User: What is the target, and where does the binder sit?

Reply: It is a Mycobacterium DNA-binding protein, or possibly one domain of it. The site is a stretch of strands flanked by loops.

User: Here is the target: MSDVEYKKPLPRPTETDQPHWEGLKRHQVLVQRCDDCQTWLWYPRQMCSNCTSFALSWTEVDPTGTIYSFTTQHHATGSKFDSELPYSVAVVELDAAPEVKLVGPVNNVTPEEIHIGQRVRGTFLDATPEVTFLHFEPTDTESDT

And the starting 78-residue minibinder: GERVVRFPMDRDSIEEILRRLRAEGFSEHDVDRAAPLIQMIYWLVPFEGDAVLTLYPDGTLTLTNDYRGHPITVTLRD

Predicted structure:
Amino acid sequence: MSDVEYKKPLPRPTETDQPHWEGLKRHQVLVQRCDDCQTWLWYPRQMCSNCTSFALSWTEVDPTGTIYSFTTQHHATGSKFDSELPYSVAVVELDAAPEVKLVGPVNNVTPEEIHIGQRVRGTFLDATPEVTFLHFEPTDTESDT
Amino acid sequence: GERVVRFPMDRDSIEEILRRLRAEGFSEHDVDRAAPLIQMIYWLVPFEGDAVLTLYPDGTLTLTNDYRGHPITVTLRD
């Protein structure tokens, strides 16, 4: 049995967000930055929300940051992810670009351990030959103290 | 008060949802905060029914889908 079968639709990249998805296949996290005012932009768009410039560049960022918000799924939905219950999905604020909040599942953490402010790093799940997802995992040891 | 927007979960373009929020007068700040909520709920529920996005006066933003009597809510505080 192939583990590449998902019960949820695979992403359907648009012209606007396609470079982000192509970056993930190379295990790079690309986000937009305005060339004119240096504002970081997420979700991908055609025009800077700060200065209205169309000069936006895709820039690699280190996907390390802190959990800004999270939700833990406890309920079966009939999807492939039901075998992984409970699982958590987080909004992560990046150190390199705090305006940017990226989203993904958080692995290697229990529902009791995950918390707002927790340090995480990005990891890559190569789900199919054509699609890679951004996941996260903890980078600190809260219990060392 | 509260501002409420409903959209079908069978739409698979976040870009289209965000465009609608702008057309309904949401600020760029609130649109930028709505994007991660929409991304989160796509991880959490089947693509069924409608999602309800609510912006509260204190800046809290929620997105809810009621999956077969079990509401699933994601929240972002300002």

How should I read your answers?

Reply: Every structure and binding change here is a computed prediction, not an observation. Each candidate carries replacements in the binder and is compared with the baseline, the best design so far.

User: Take M to V at position 40 and T to L at 75. M40, in helix 2, packs against target F70, T71, V89, V91 and V103; T75 makes a backbone hydrogen bond with target S69. Is this candidate predicted to bind more strongly?

Reply: No, more weakly, so the baseline stays. Valine reaches only target V89 and V103, and L75 loses contact. Either loss could be responsible.

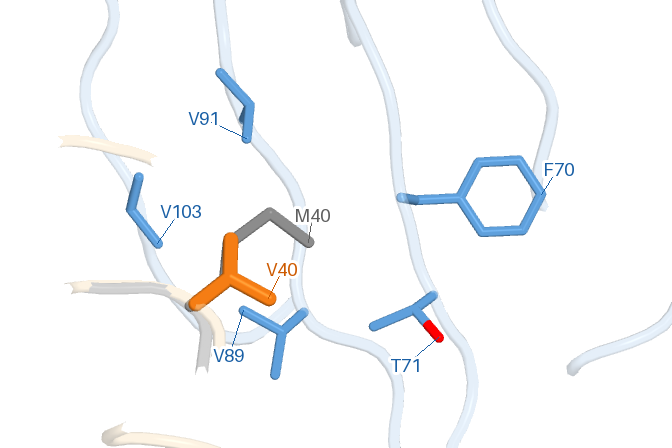
M to V at 40 near target F70, V89 and V103, with the old side chain gray, the new orange and target residues blue. Throughout, dashed lines are the polar contacts of just the one model drawn; the text follows the consensus of the predictions, so the two can differ.

User: Assume R to L at 22, D to E at 32 and I to G at 72. R22 and D32 both face target R45, D32 forming a salt bridge; I72 grazes target Q73. Is binding predicted to drop?

Reply: Yes, it is. L22 and G72 make no lasting contact, and E32 hydrogen-bonds to target S49 instead. Losing the bridge may outweigh removing R22's repulsion.

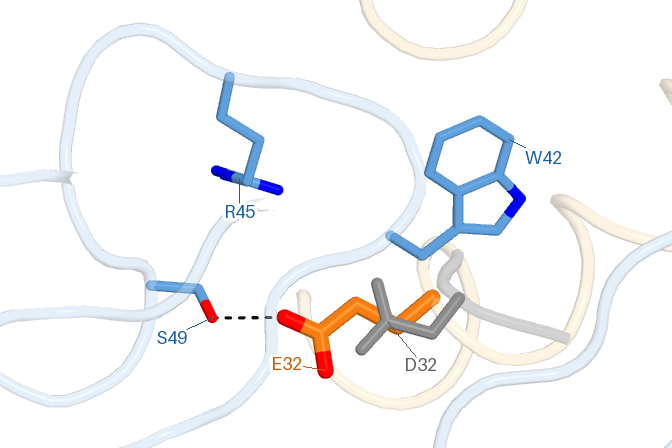
D to E at 32, with target W42, R45 and S49.

User: Do L to F at 44 and R to F at 77 make a stronger partner? L44 rests on target T71 and V89, and R77's backbone bonds to target Y68.

Reply: No, a predicted equivalent, so neither is kept. The binder shifts, with F44 meeting target V89, V103, G104, P105 and F133 while binder M40 loses contacts, perhaps an even trade. F77 keeps the backbone bond.

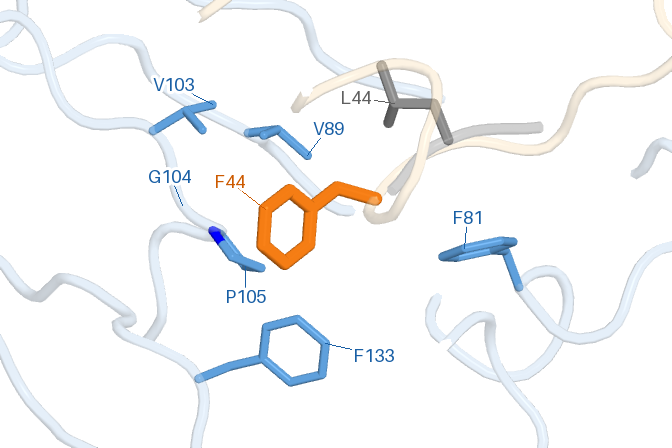
L to F at 44 near target V89, P105 and F133, with the old binder overlaid on the new pose.

User: What's the verdict on E to A at 28, V to A at 45 and F to L at 47? E28 forms a salt bridge with target R45, V45 brushes target K8, and F47 lies against target P9.

Reply: Neutral: predicted binding is unchanged, as is the baseline. Both alanines lose contact, while L47 still meets target P9. E28's bridge seems dispensable here.

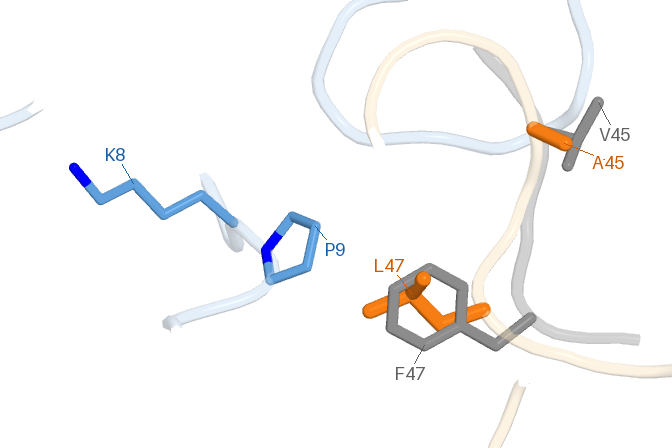
F to L at 47 and V to A at 45, with target K8 and P9.

User: Does L to G at 44, with V to A at 45, give better affinity? These again contact target T71 and V89, and K8, respectively.

Reply: No, poorer predicted affinity. G44 keeps only a backbone bond to target Q73. Since A45 was tolerated earlier, the likely cause is glycine, which removes hydrophobic packing and tends to loosen helices.

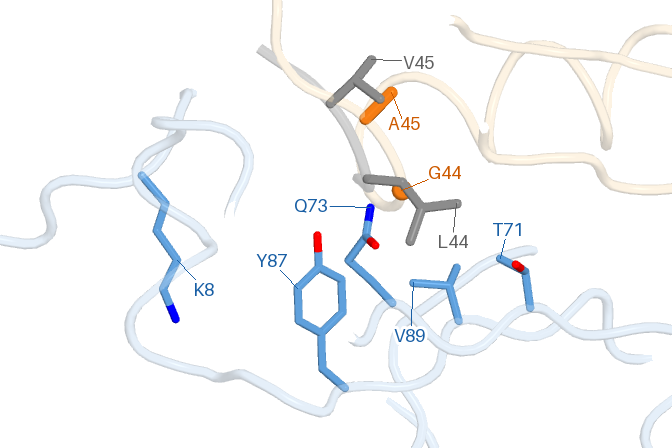
L to G at 44 and V to A at 45, near target K8, T71 and V89.

User: Do D to H at 12, E to F at 15 and A to L at 35 weaken or strengthen the grip? D12 pairs with target R12, E15 hydrogen-bonds to target T14 and T16, and A35 skims target Y43.

Reply: They are predicted to weaken it. F15 lies against the threonines and L35 against target W42 and Y43, but this packing apparently cannot repay the lost salt bridge and hydrogen bonds.

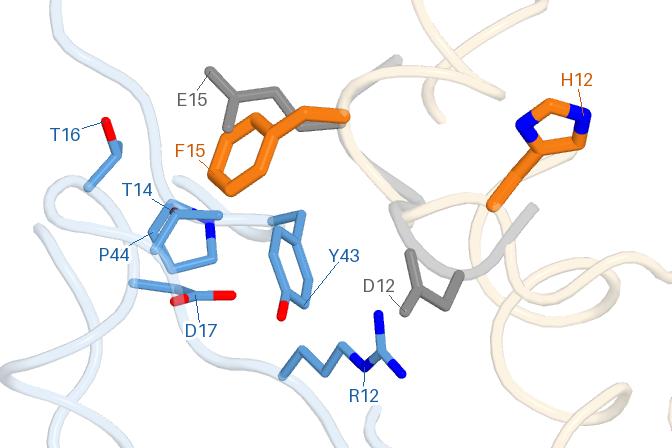
E to F at 15 and D to H at 12, near target R12, T14 and T16.

User: Is a candidate with E to D at 15 and E to Y at 28 predicted to bind more strongly? These glutamates hold target T14 and T16, and R45, respectively.

Reply: No, it appears weaker. Y28 trades its bridge for packing on target M47 and S49. The shorter D15 loses target T16 and sits near negatively charged target D17, which may be costly.

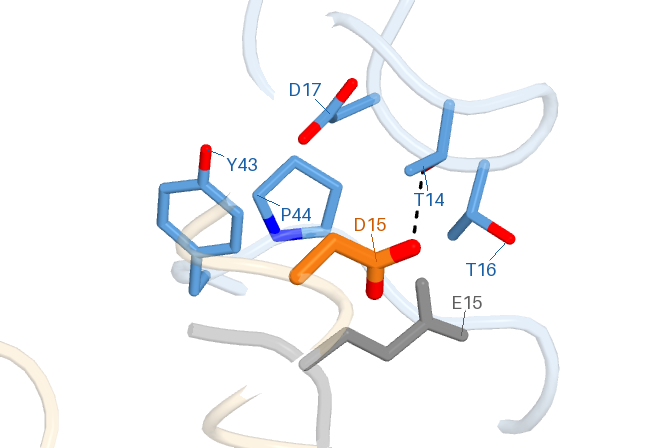
E to D at 15, with target T14, T16 and D17.

User: Assume P to L at 36, H to R at 70 and D to N at 78. P36 touches target V91; the others have no stable contact. Is binding predicted to drop?

Reply: No, it's predicted to rise, and this becomes the baseline. L36 adds target K101, R70 packs against and hydrogen-bonds to target H75, and N78 stays free. Leucine should also suit helix 2 better than proline, though no replacement can claim sole credit.

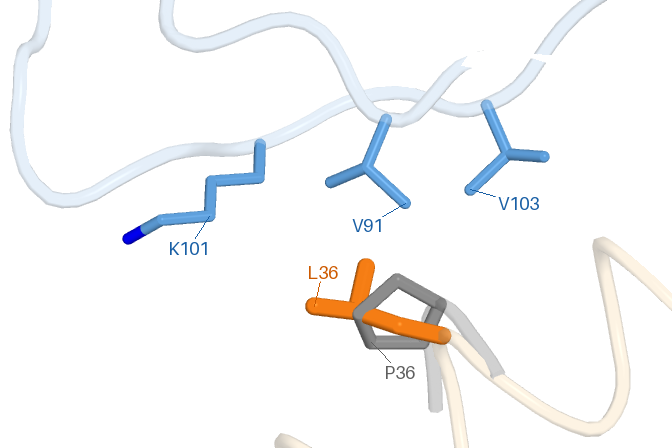
P to L at 36, with target V91, K101 and V103.

User: Do L to W at 36, M to V at 40 and Y to L at 67 make a stronger partner? L36 contacts target V91 and K101, M40 the hydrophobic strand surface, and Y67 target T77.

Reply: No, an equivalent one in the model, so the baseline holds. W36 adds target Y68, possibly offsetting V40's shorter reach and L67's faint contact.

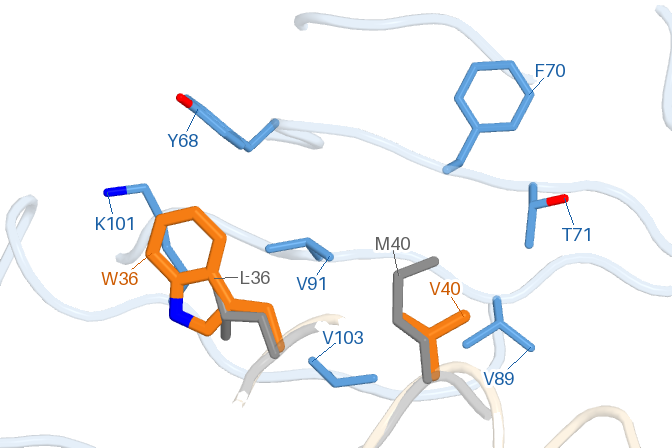
M to V at 40 and L to W at 36, near target Y68, V89 and V91.

User: What's the verdict on R to Q at 11, E to R at 28 and R to Y at 70? They currently graze target R12, bridge to target R45 and bond to target H75, respectively.

Reply: Unfavourable, with far weaker predicted binding. Q11 gains backbone hydrogen bonds, but Y70 leaves target H75 for T77, and R28 loses the bridge. As alanine was tolerated at 28, positive charge near target R45 may matter more than that loss.

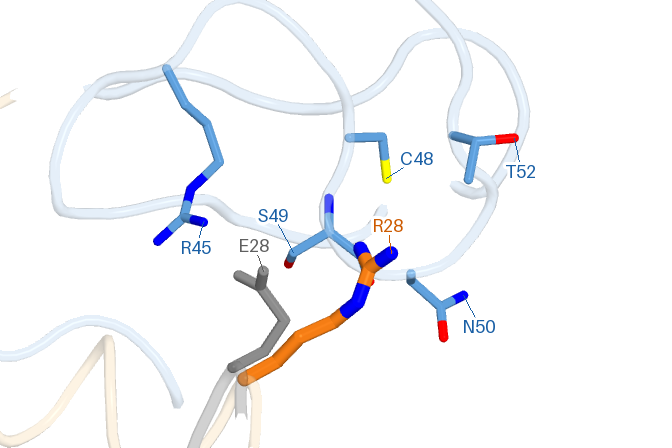
E to R at 28, near target R45 and S49.

User: Do A to P at 35, L to F at 36 and Y to H at 67 give better affinity? The originals skim target Y43, pack against target V91 and K101, and rest on target T77.

Reply: No, much poorer predicted affinity. P35 meets target Y43, F36 keeps only target K101, and H67 loses contact. Proline may distort helix 2, as binder Q39 also loses its hydrogen bond to target W42.

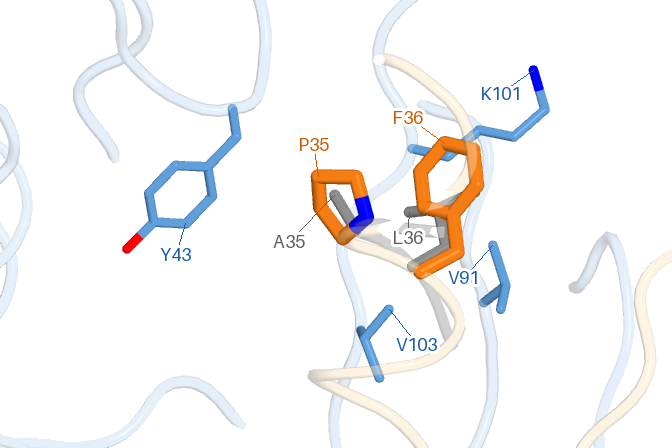
L to F at 36 and A to P at 35, near target Y43, V91 and K101.

User: Do D to S at both 10 and 12, with I to E at 14, weaken or strengthen the grip? The aspartates brush target R12, and I14 lies against target Y43.

Reply: They weaken the modelled grip. The serines make no contact, and binder E15 loses its hydrogen bonds. E14 still meets target Y43, but a charge probably suits that ring less well.

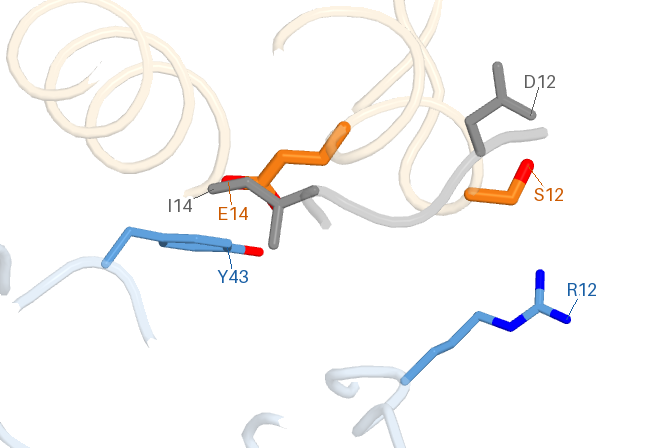
I to E at 14 and D to S at 12, with target R12 and Y43.

User: Are E to Y at 15, L to V at 36 and W to L at 43 predicted to strengthen binding? E15 bonds to target T14 and T16, L36 touches target V91 and K101, and W43 covers target V89, G104, P105 and F133.

Reply: No, binding appears comparable, and none is kept. Y15 hydrogen-bonds to target D17 and packs against target Y43, perhaps compensating for its lost bonds. V36 and L43 retain much of the hydrophobic contact.

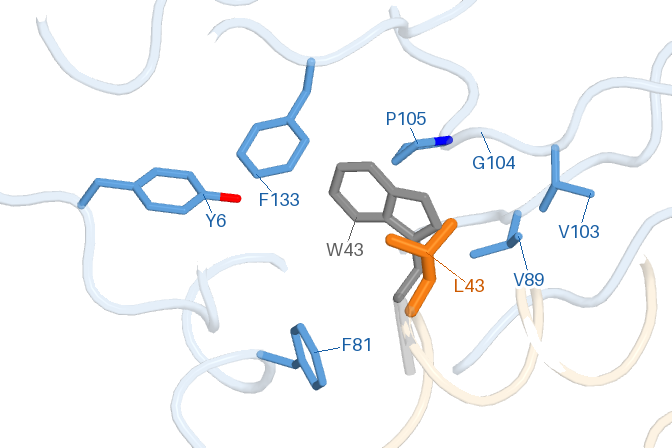
W to L at 43, near target V89, P105 and F133.

User: Assume E to R at 15 and P to A at 46. E15 holds the two target threonines, and P46 grazes target S79. Is binding predicted to drop?

Reply: Yes, a drop is predicted. A46 meets target P9, while R15 merely rests on target T14. Unlike tyrosine, it finds no substitute hydrogen bond, a possible cause.

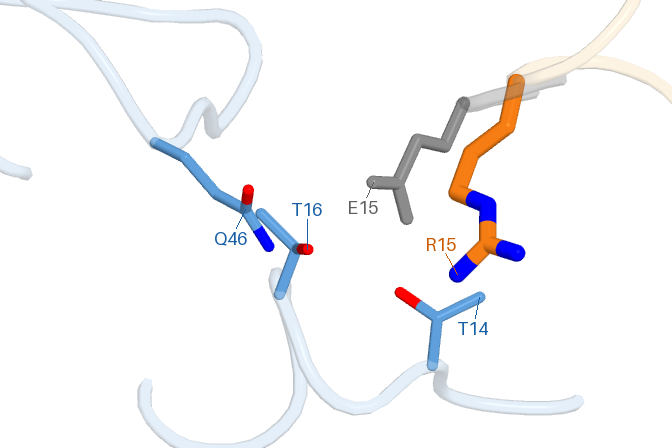
E to R at 15, with target T14, T16 and Q46.

User: Do F to E at 47 and E to P at 48 make a stronger partner? In this loop, F47 contacts target P9 and E48 has no steady contact.

Reply: Yes, a stronger predicted partner, and the new baseline. Neither new residue holds the target, so their contacts don't explain it. Proline may stiffen the loop; binder P46 now reaches target F81.

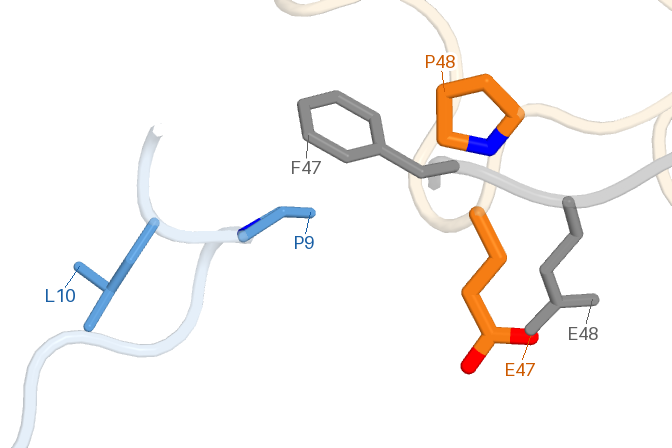
F to E at 47 and E to P at 48, with target P9 and L10.

User: What's the verdict on R to W at 22, E to D at 28 and R to W at 70? R22 and E28 face target R45, and R70 packs against target H75.

Reply: Unfavourable, with weaker predicted binding. W22 packs against target R45 and D28 keeps the bridge, but W70 scarcely reaches target H75. That loss may contribute.

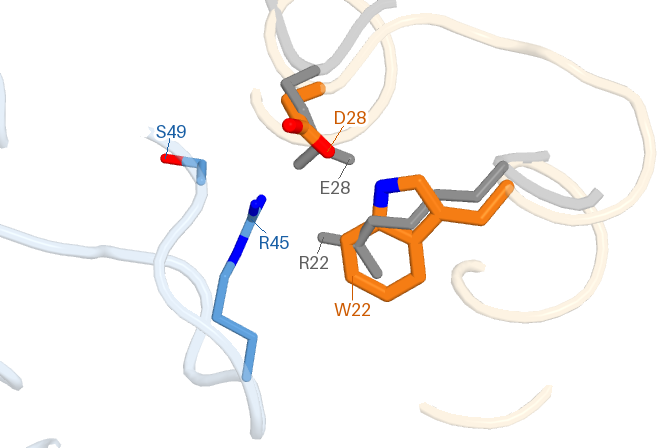
E to D at 28 and R to W at 22, with target R45 and S49.

User: Which design is best overall?

Reply: The one carrying L36, E47, P48, R70 and N78. It has a confidently modelled interface and is predicted to bind far better than the start: GERVVRFPMDRDSIEEILRRLRAEGFSEHDVDRAALLIQMIYWLVPEPGDAVLTLYPDGTLTLTNDYRGRPITVTLRN

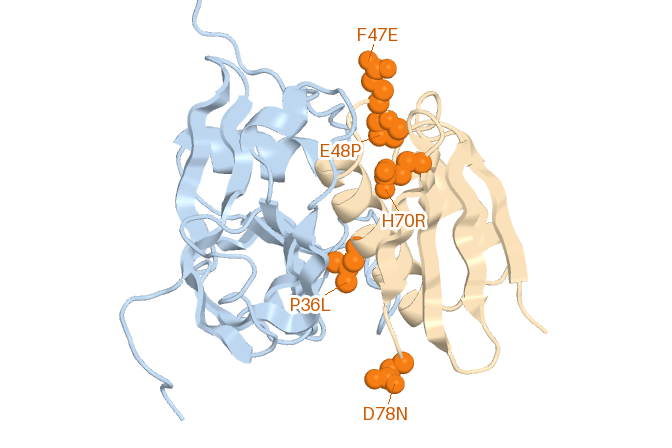
The final complex, target pale blue and binder pale orange, with changed side chains as orange spheres.

User: What does this target want from a binder?

Reply: The predictions favor hydrophobic side chains at binder positions 36, 40, 43 and 44, covering target V89, V91, V103 and P105, with some latitude in size. Around them, they favor hydrophobic I14 against target Y43, a hydrogen-bonding glutamate or tyrosine at 15, D32 paired with target R45, R70 against target H75, and E47 with P48 in the loop.

Judging from combined replacements, they disfavor proline at 35, glycine at 44, arginine at 28 and aromatic side chains at 70.